Student: The surface this nanobody covers on its target, an archaeal acylphosphatase, takes in several strands, nearby loops and part of a helix.

The target sequence is: MKKAIRLFIQGTVQGIFFRQFIKEHAEKNKVAGFLRNLEDGRVEIFLEGNTENVDAMAAVCRRGPSHSNIRNVEEKPERLQDFKEFKIFNF

The starting nanobody is: EVQLLESGGGEVQPGGSLRLSCAASGFTISSYVMSWYRQAPGKQREWVSTITIGGGTIYAESVKGRFTISRDNAKNTLYLQMSSLRAEDTAVYYCAKVELEPGKGYYDVSSWGQGTLVTVKP

Folding the sequences together gives this model.
Amino acid sequence: MKKAIRLFIQGTVQGIFFRQFIKEHAEKNKVAGFLRNLEDGRVEIFLEGNTENVDAMAAVCRRGPSHSNIRNVEEKPERLQDFKEFKIFNF
Amino acid sequence: EVQLLESGGGEVQPGGSLRLSCAASGFTISSYVMSWYRQAPGKQREWVSTITIGGGTIYAESVKGRFTISRDNAKNTLYLQMSSLRAEDTAVYYCAKVELEPGKGYYDVSSWGQGTLVTVKP
Repeated sequence: MKKAIRLFIQGTVQGIFFRQFIKEHAEKNKVAGFLRNLEDGRVEIFLEGNTENVDAMAAVCRRGPSHSNIRNVEEKPERLQDFKEFKIFNF
Repeated sequence: EVQLLESGGGEVQPGGSLRLSCAASGFTISSYVMSWYRQAPGKQREWVSTITIGGGTIYAESVKGRFTISRDNAKNTLYLQMSSLRAEDTAVYYCAKVELEPGKGYYDVSSWGQGTLVTVKP
């Protein structure tokens, strides 16, 4: 069973270390999708894959790397988009 | 030489539809991430939609449910089907080729088209 979700994360999250942490864990959890910085300082993350893997990856995103300051995480369900890998976009 | 040529812009009434095309030359469109951007008068250029190499599609929240990105690999052409158009969709629309930046670990625009104007009448 596959699922897709979109997360909006508020905090000290726009640095290269945060992006690399998310990308590495998405690959380890076999989750596809993307990450991009938003102009309001939040990060948008799309996660797609097997339900168990997406749930595990969402927990990683809510925790963040050591010493991260995650103040808020908004989660929305999404339709499957058939991503094949996890990408960081600089839109 | 990489070239991107947008077409299909024009004037349309609110609620109307348009299909934008982006003819690519100098590269194979299916080998790259491709995007649409737009720039309204007096505003910064903003991302609209992206199609990945594997065919996954993503949309800006402002256009989700109304716009559809697609491509025709045989014609080497990217499309943006726009429906339920609103005045705020008035902008010059740009086709963009997206690549992994060497040594940076992220994807960014490497080439832009010249743009095609979409005007939604008030």

How should I read the trials?

Tutor: Every structure and outcome here is a computed prediction, with no experiment behind it. Numbering is sequential along each chain, not by an antibody scheme. Each trial is compared with the baseline, the best design so far.

Student: What do Ile53→Trp and Thr57→Leu do in the binder's CDR2?

Tutor: The pair underperforms in silico. Both add hydrophobic bulk, but neither this variant nor the start is placed reliably on the target, so contacts cannot say why.

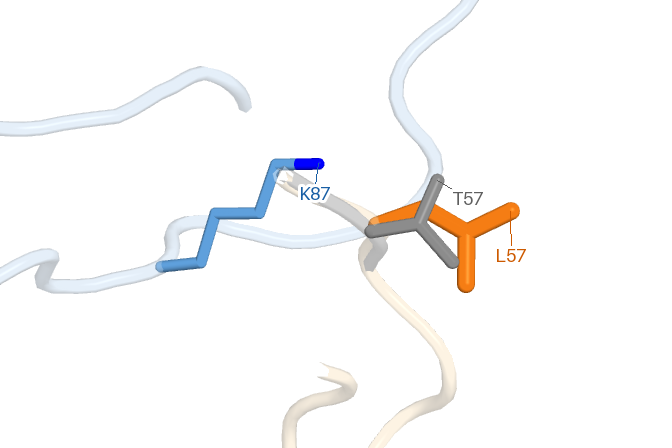
Thr57→Leu near target Lys87, with the old binder laid onto the new pose, the old side chain gray, the new orange and target residues blue. Here and below, any dashes link polar atoms that lie close in one sampled model; a bond that most other predictions lack is treated as absent in the text.

Student: And Tyr107→Phe, in CDR3?

Tutor: The predicted effect is negative. The ring loses its hydroxyl, but with the pose uncertain, no lost partner can be named.

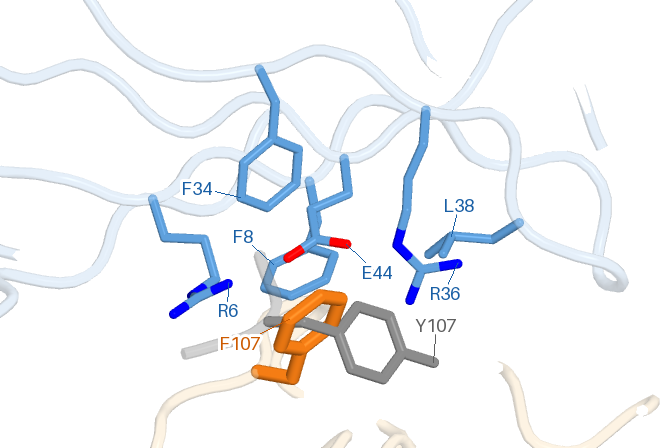
Tyr107→Phe with target Arg6, Phe34 and Arg36, the old binder laid onto the new pose.

Student: What about Ile58→Tyr, in CDR2?

Tutor: It underperforms the start. A branched aliphatic side chain becomes a larger aromatic one, still without a dependable pose to interpret.

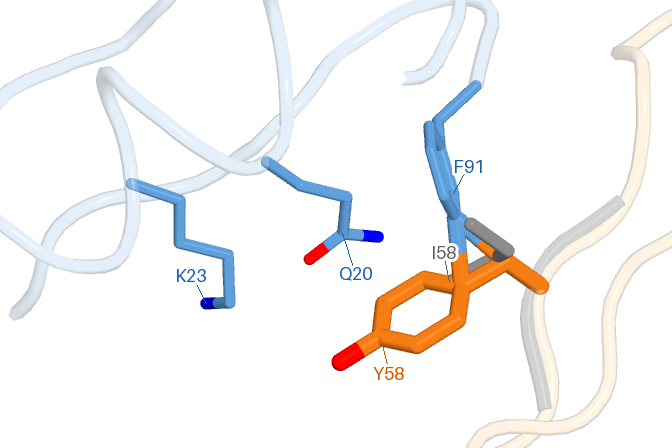
Ile58→Tyr with target Gln20, Lys23 and Phe91, the old binder laid onto the new pose.

Student: And Tyr107→Met?

Tutor: Its predicted effect is negative too. A flexible chain replaces the ring, and the binder's placement remains unresolved.

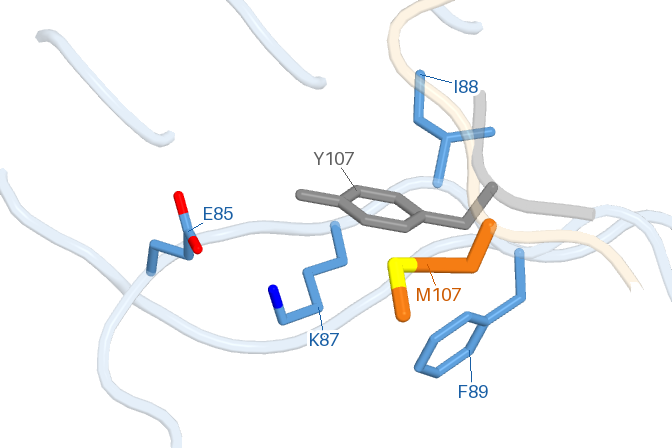
Tyr107→Met with target Glu85, Lys87, Ile88 and Phe89.

Student: What about Gly56→Ala in CDR2 with Tyr106→Leu in CDR3?

Tutor: This trial outperforms the start by a wide margin in silico, and both mutations enter the baseline. A credible pose now appears, with binder Ala56 against target Gln81 and Phe83, and binder Leu106 against target Ile88 and Asn90. Alanine's methyl may add packing and stiffen its loop, while leucine offers a nonpolar partner for isoleucine. Neither can be credited alone.

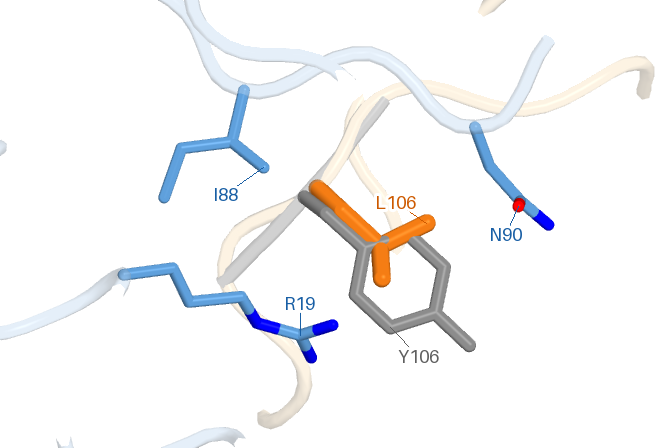
Tyr106→Leu with target Arg19, Ile88 and Asn90.

Student: From there, how do Tyr107→Pro and Asp108→Leu fare?

Tutor: They underperform badly. In the baseline, Tyr107 rests on target Lys87 and Phe89, and its backbone hydrogen-bonds with those of Ile88 and Asn90. Binder Asp108 also hydrogen-bonds to Asn90. The variant has no trustworthy pose, plausibly because proline lacks a backbone NH and leucine's side chain cannot hydrogen-bond.

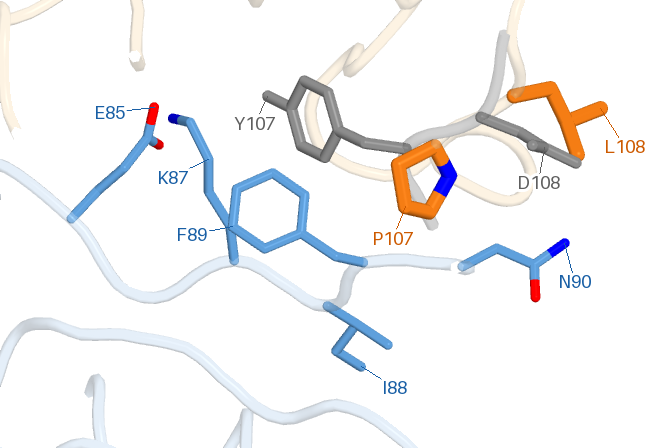
Tyr107→Pro and Asp108→Leu laid onto the earlier pose, with target Lys87, Ile88, Phe89 and Asn90.

Student: And Thr57→Val?

Tutor: The prediction is essentially unchanged, so threonine stays. These similarly sized side chains each only graze target Gln81, suggesting the hydroxyl contributes little here.

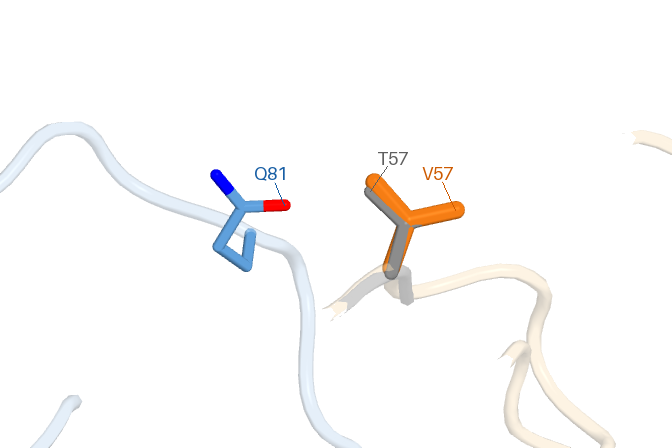
Thr57→Val with target Gln81.

Student: What does Leu100→Tyr do in CDR3?

Tutor: It outperforms the baseline in silico and is carried forward. Neither residue touches the target consistently, so direct contacts leave the gain unexplained.

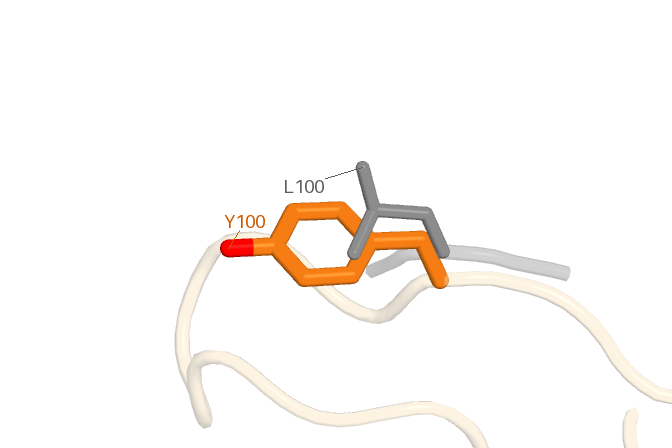
Leu100→Tyr, with no target residue close enough to draw.

Student: And Tyr107→Phe on this baseline?

Tutor: The predicted effect is negative. Phenylalanine keeps the backbone bonds and the packing against target Lys87 and Phe89, but loses the hydrogen bond that tyrosine now makes to Lys87. Since only the hydroxyl differs, that bond probably matters.

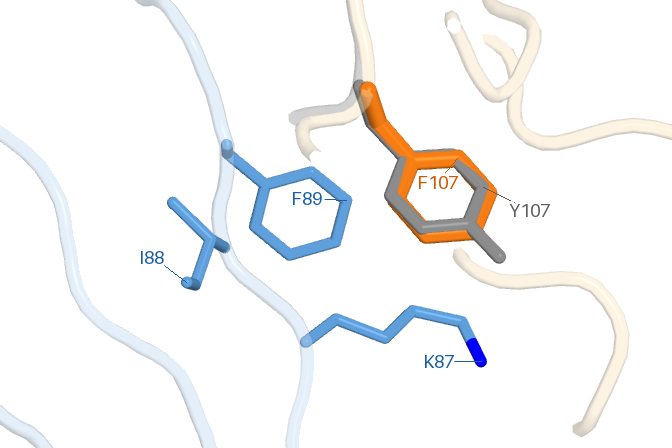
Tyr107→Phe with target Lys87, Ile88 and Phe89.

Student: What about Tyr107→Glu with Asp108→Thr?

Tutor: Together they underperform. Glu107 keeps the backbone bonds and forms a salt bridge with target Lys87, which binder Val33 now touches too. Thr108, however, only brushes target Asn90, losing aspartate's hydrogen bond. The salt bridge apparently cannot make up for the missing ring, the missing bond or both.

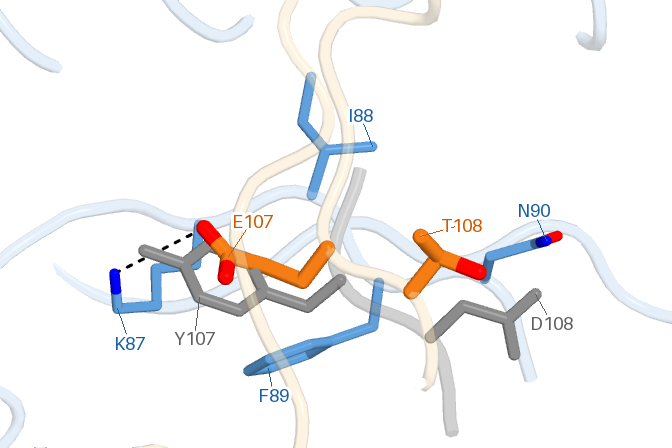
Tyr107→Glu and Asp108→Thr with target Lys87, Ile88, Phe89 and Asn90.

Student: And Thr57→Leu with Tyr107→Thr?

Tutor: The predicted effect is strongly negative. In this baseline, Thr57 hydrogen-bonds to target Gln81 and Tyr107 lies along target Lys87 to Asn90, whereas the variant cannot be placed with confidence. Threonine may be too short to stand in for tyrosine, though leucine, lacking a hydroxyl, could share the blame.

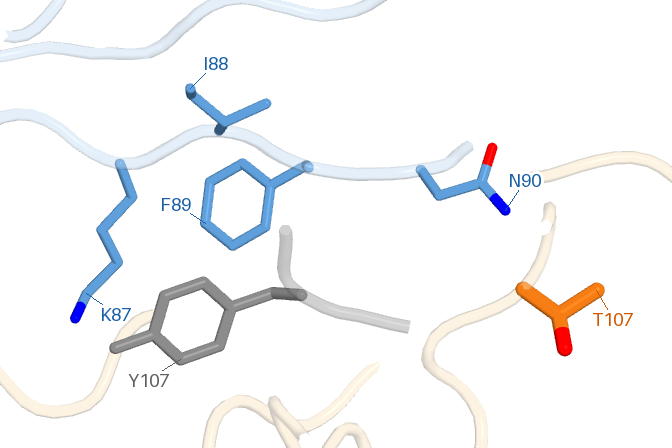
Tyr107→Thr laid onto the earlier pose, with target Lys87, Ile88, Phe89 and Asn90.

Student: How does Ile53→Glu fare?

Tutor: Its predicted effect is positive, and it joins the baseline. Isoleucine has no lasting target contact, while glutamate forms a salt bridge with target Lys87. That attraction seems to outweigh any repulsion from the target's nearby Glu85.

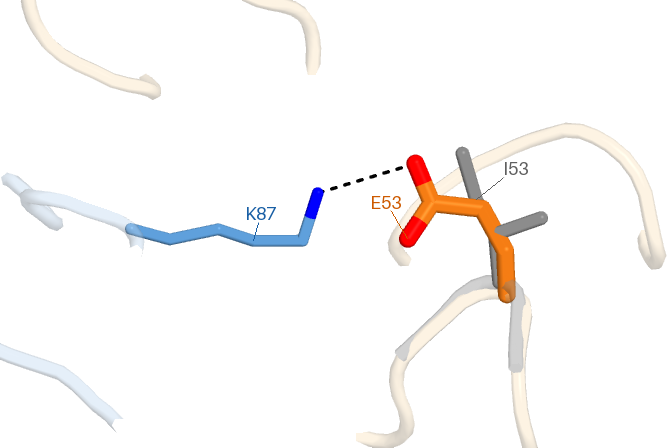
Ile53→Glu with target Lys87.

Student: What about Ile58→Arg, with Gly105→Asp in CDR3?

Tutor: This trial underperforms by a wide margin. Both residues gain salt bridges: Arg58 with target Glu44, and Asp105 with target Lys23, where glycine only skims Gln20 and Ile88. But Ile58 nestles against target Phe34, Phe83 and Phe89, and arginine keeps only Phe34 while bringing its charge near target Arg6. Lost hydrophobic packing is a likely cost, although glycine's flexibility may matter too.

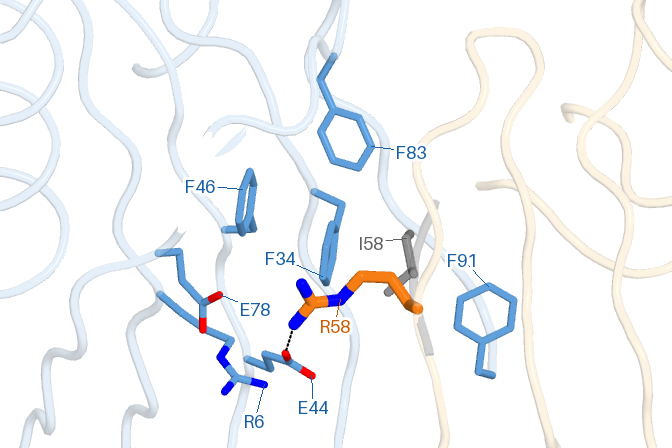
Ile58→Arg with target Arg6, Phe34, Glu44 and Phe83.

Student: And Gly103→Tyr with Leu106→Tyr, both in CDR3?

Tutor: The predicted effect is about neutral, and neither is kept. Position 103 makes no persistent contact either way. Tyr106 meets target Ile88 and Asn90 as leucine does, and adds Arg19. This tolerance hints that Ala56 matters more in the earlier pair, but it is not a clean test.

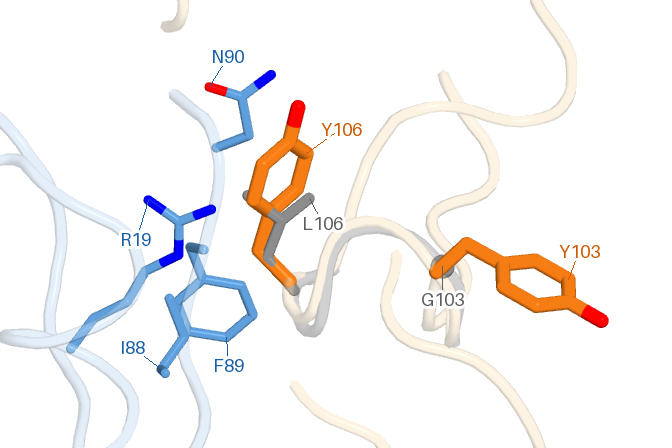
Leu106→Tyr and Gly103→Tyr with target Arg19, Ile88, Phe89 and Asn90.

Student: What about Val33→Leu in CDR1, with Asp108→Asn?

Tutor: They underperform heavily in silico, and the contacts hardly explain it. Leu33, like valine, sits against target Lys87 and Phe89. Asn108 keeps the hydrogen bond to target Asn90, and binder Tyr100 even gains one to target Lys23. Crowding at 33 or the lost charge at 108 might be responsible.

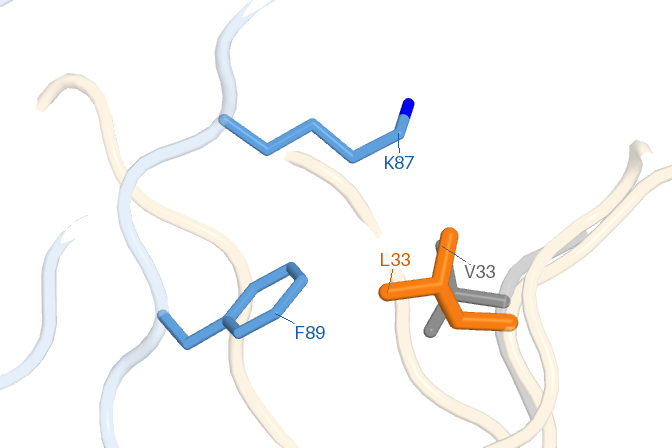
Val33→Leu with target Lys87 and Phe89.

Student: And Tyr107→Asp?

Tutor: That has a large negative predicted effect. Aspartate still touches target Phe89 and hydrogen-bonds to Asn90's backbone, but loses Lys87 and the backbone-to-backbone pairing. Other binder residues lose target partners too: Val33 leaves Phe89, Lys104 leaves Arg19 and Leu106 leaves Ile88, although Tyr100 picks up Lys87 and Ile88. The short, charged side chain seems to rearrange the loop.

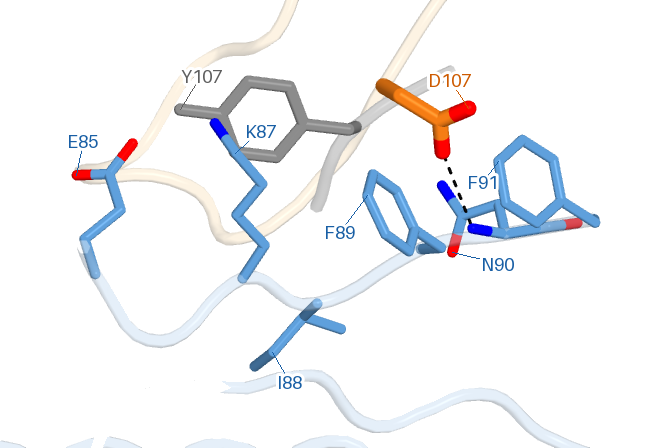
Tyr107→Asp with target Lys87, Ile88, Phe89 and Asn90.

Student: Which design is best overall?

Tutor: The one carrying Ile53→Glu, Gly56→Ala, Leu100→Tyr and Tyr106→Leu. It far outperforms the start in silico, and its interface is confidently predicted.

Its sequence is: EVQLLESGGGEVQPGGSLRLSCAASGFTISSYVMSWYRQAPGKQREWVSTITEGGATIYAESVKGRFTISRDNAKNTLYLQMSSLRAEDTAVYYCAKVEYEPGKGLYDVSSWGQGTLVTVKP

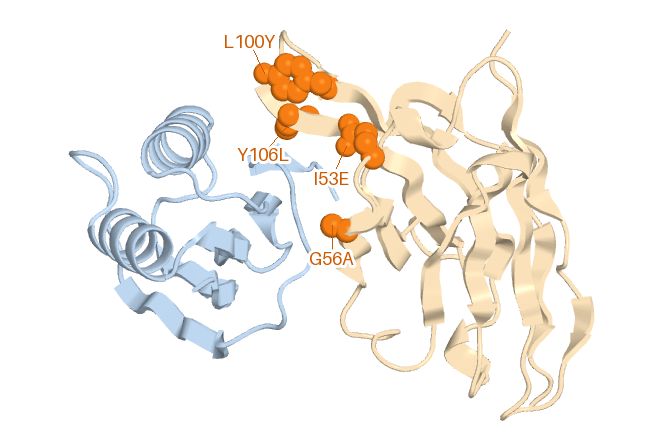
The whole final complex, with the target pale blue, the binder pale orange and side chains that differ from the start as orange spheres.

Student: So what does this target want from a binder?

Tutor: The predictions favor a CDR3 whose backbone pairs with target Ile88 and Asn90. Tyrosine suits binder position 107, offering a ring for packing and a hydroxyl for target Lys87. Beside it, they favor Asp108 facing Asn90 and leucine at 106, where tyrosine also seems tolerated.

The target's phenylalanines appear to want nonpolar surfaces, supplied by binder Val33, Ala56 and Ile58, with Trp47, Thr50 and Thr52 as untested support. Binder Glu53 complements target Lys87, and binder Glu61, also untested, pairs with target Arg6. Tyr100 is favored in the binder for unclear reasons.

The predictions argue against replacing Tyr107, trading hydrophobic packing for salt bridges, or assuming that conservative mutations, like the pair at 33 and 108, are harmless.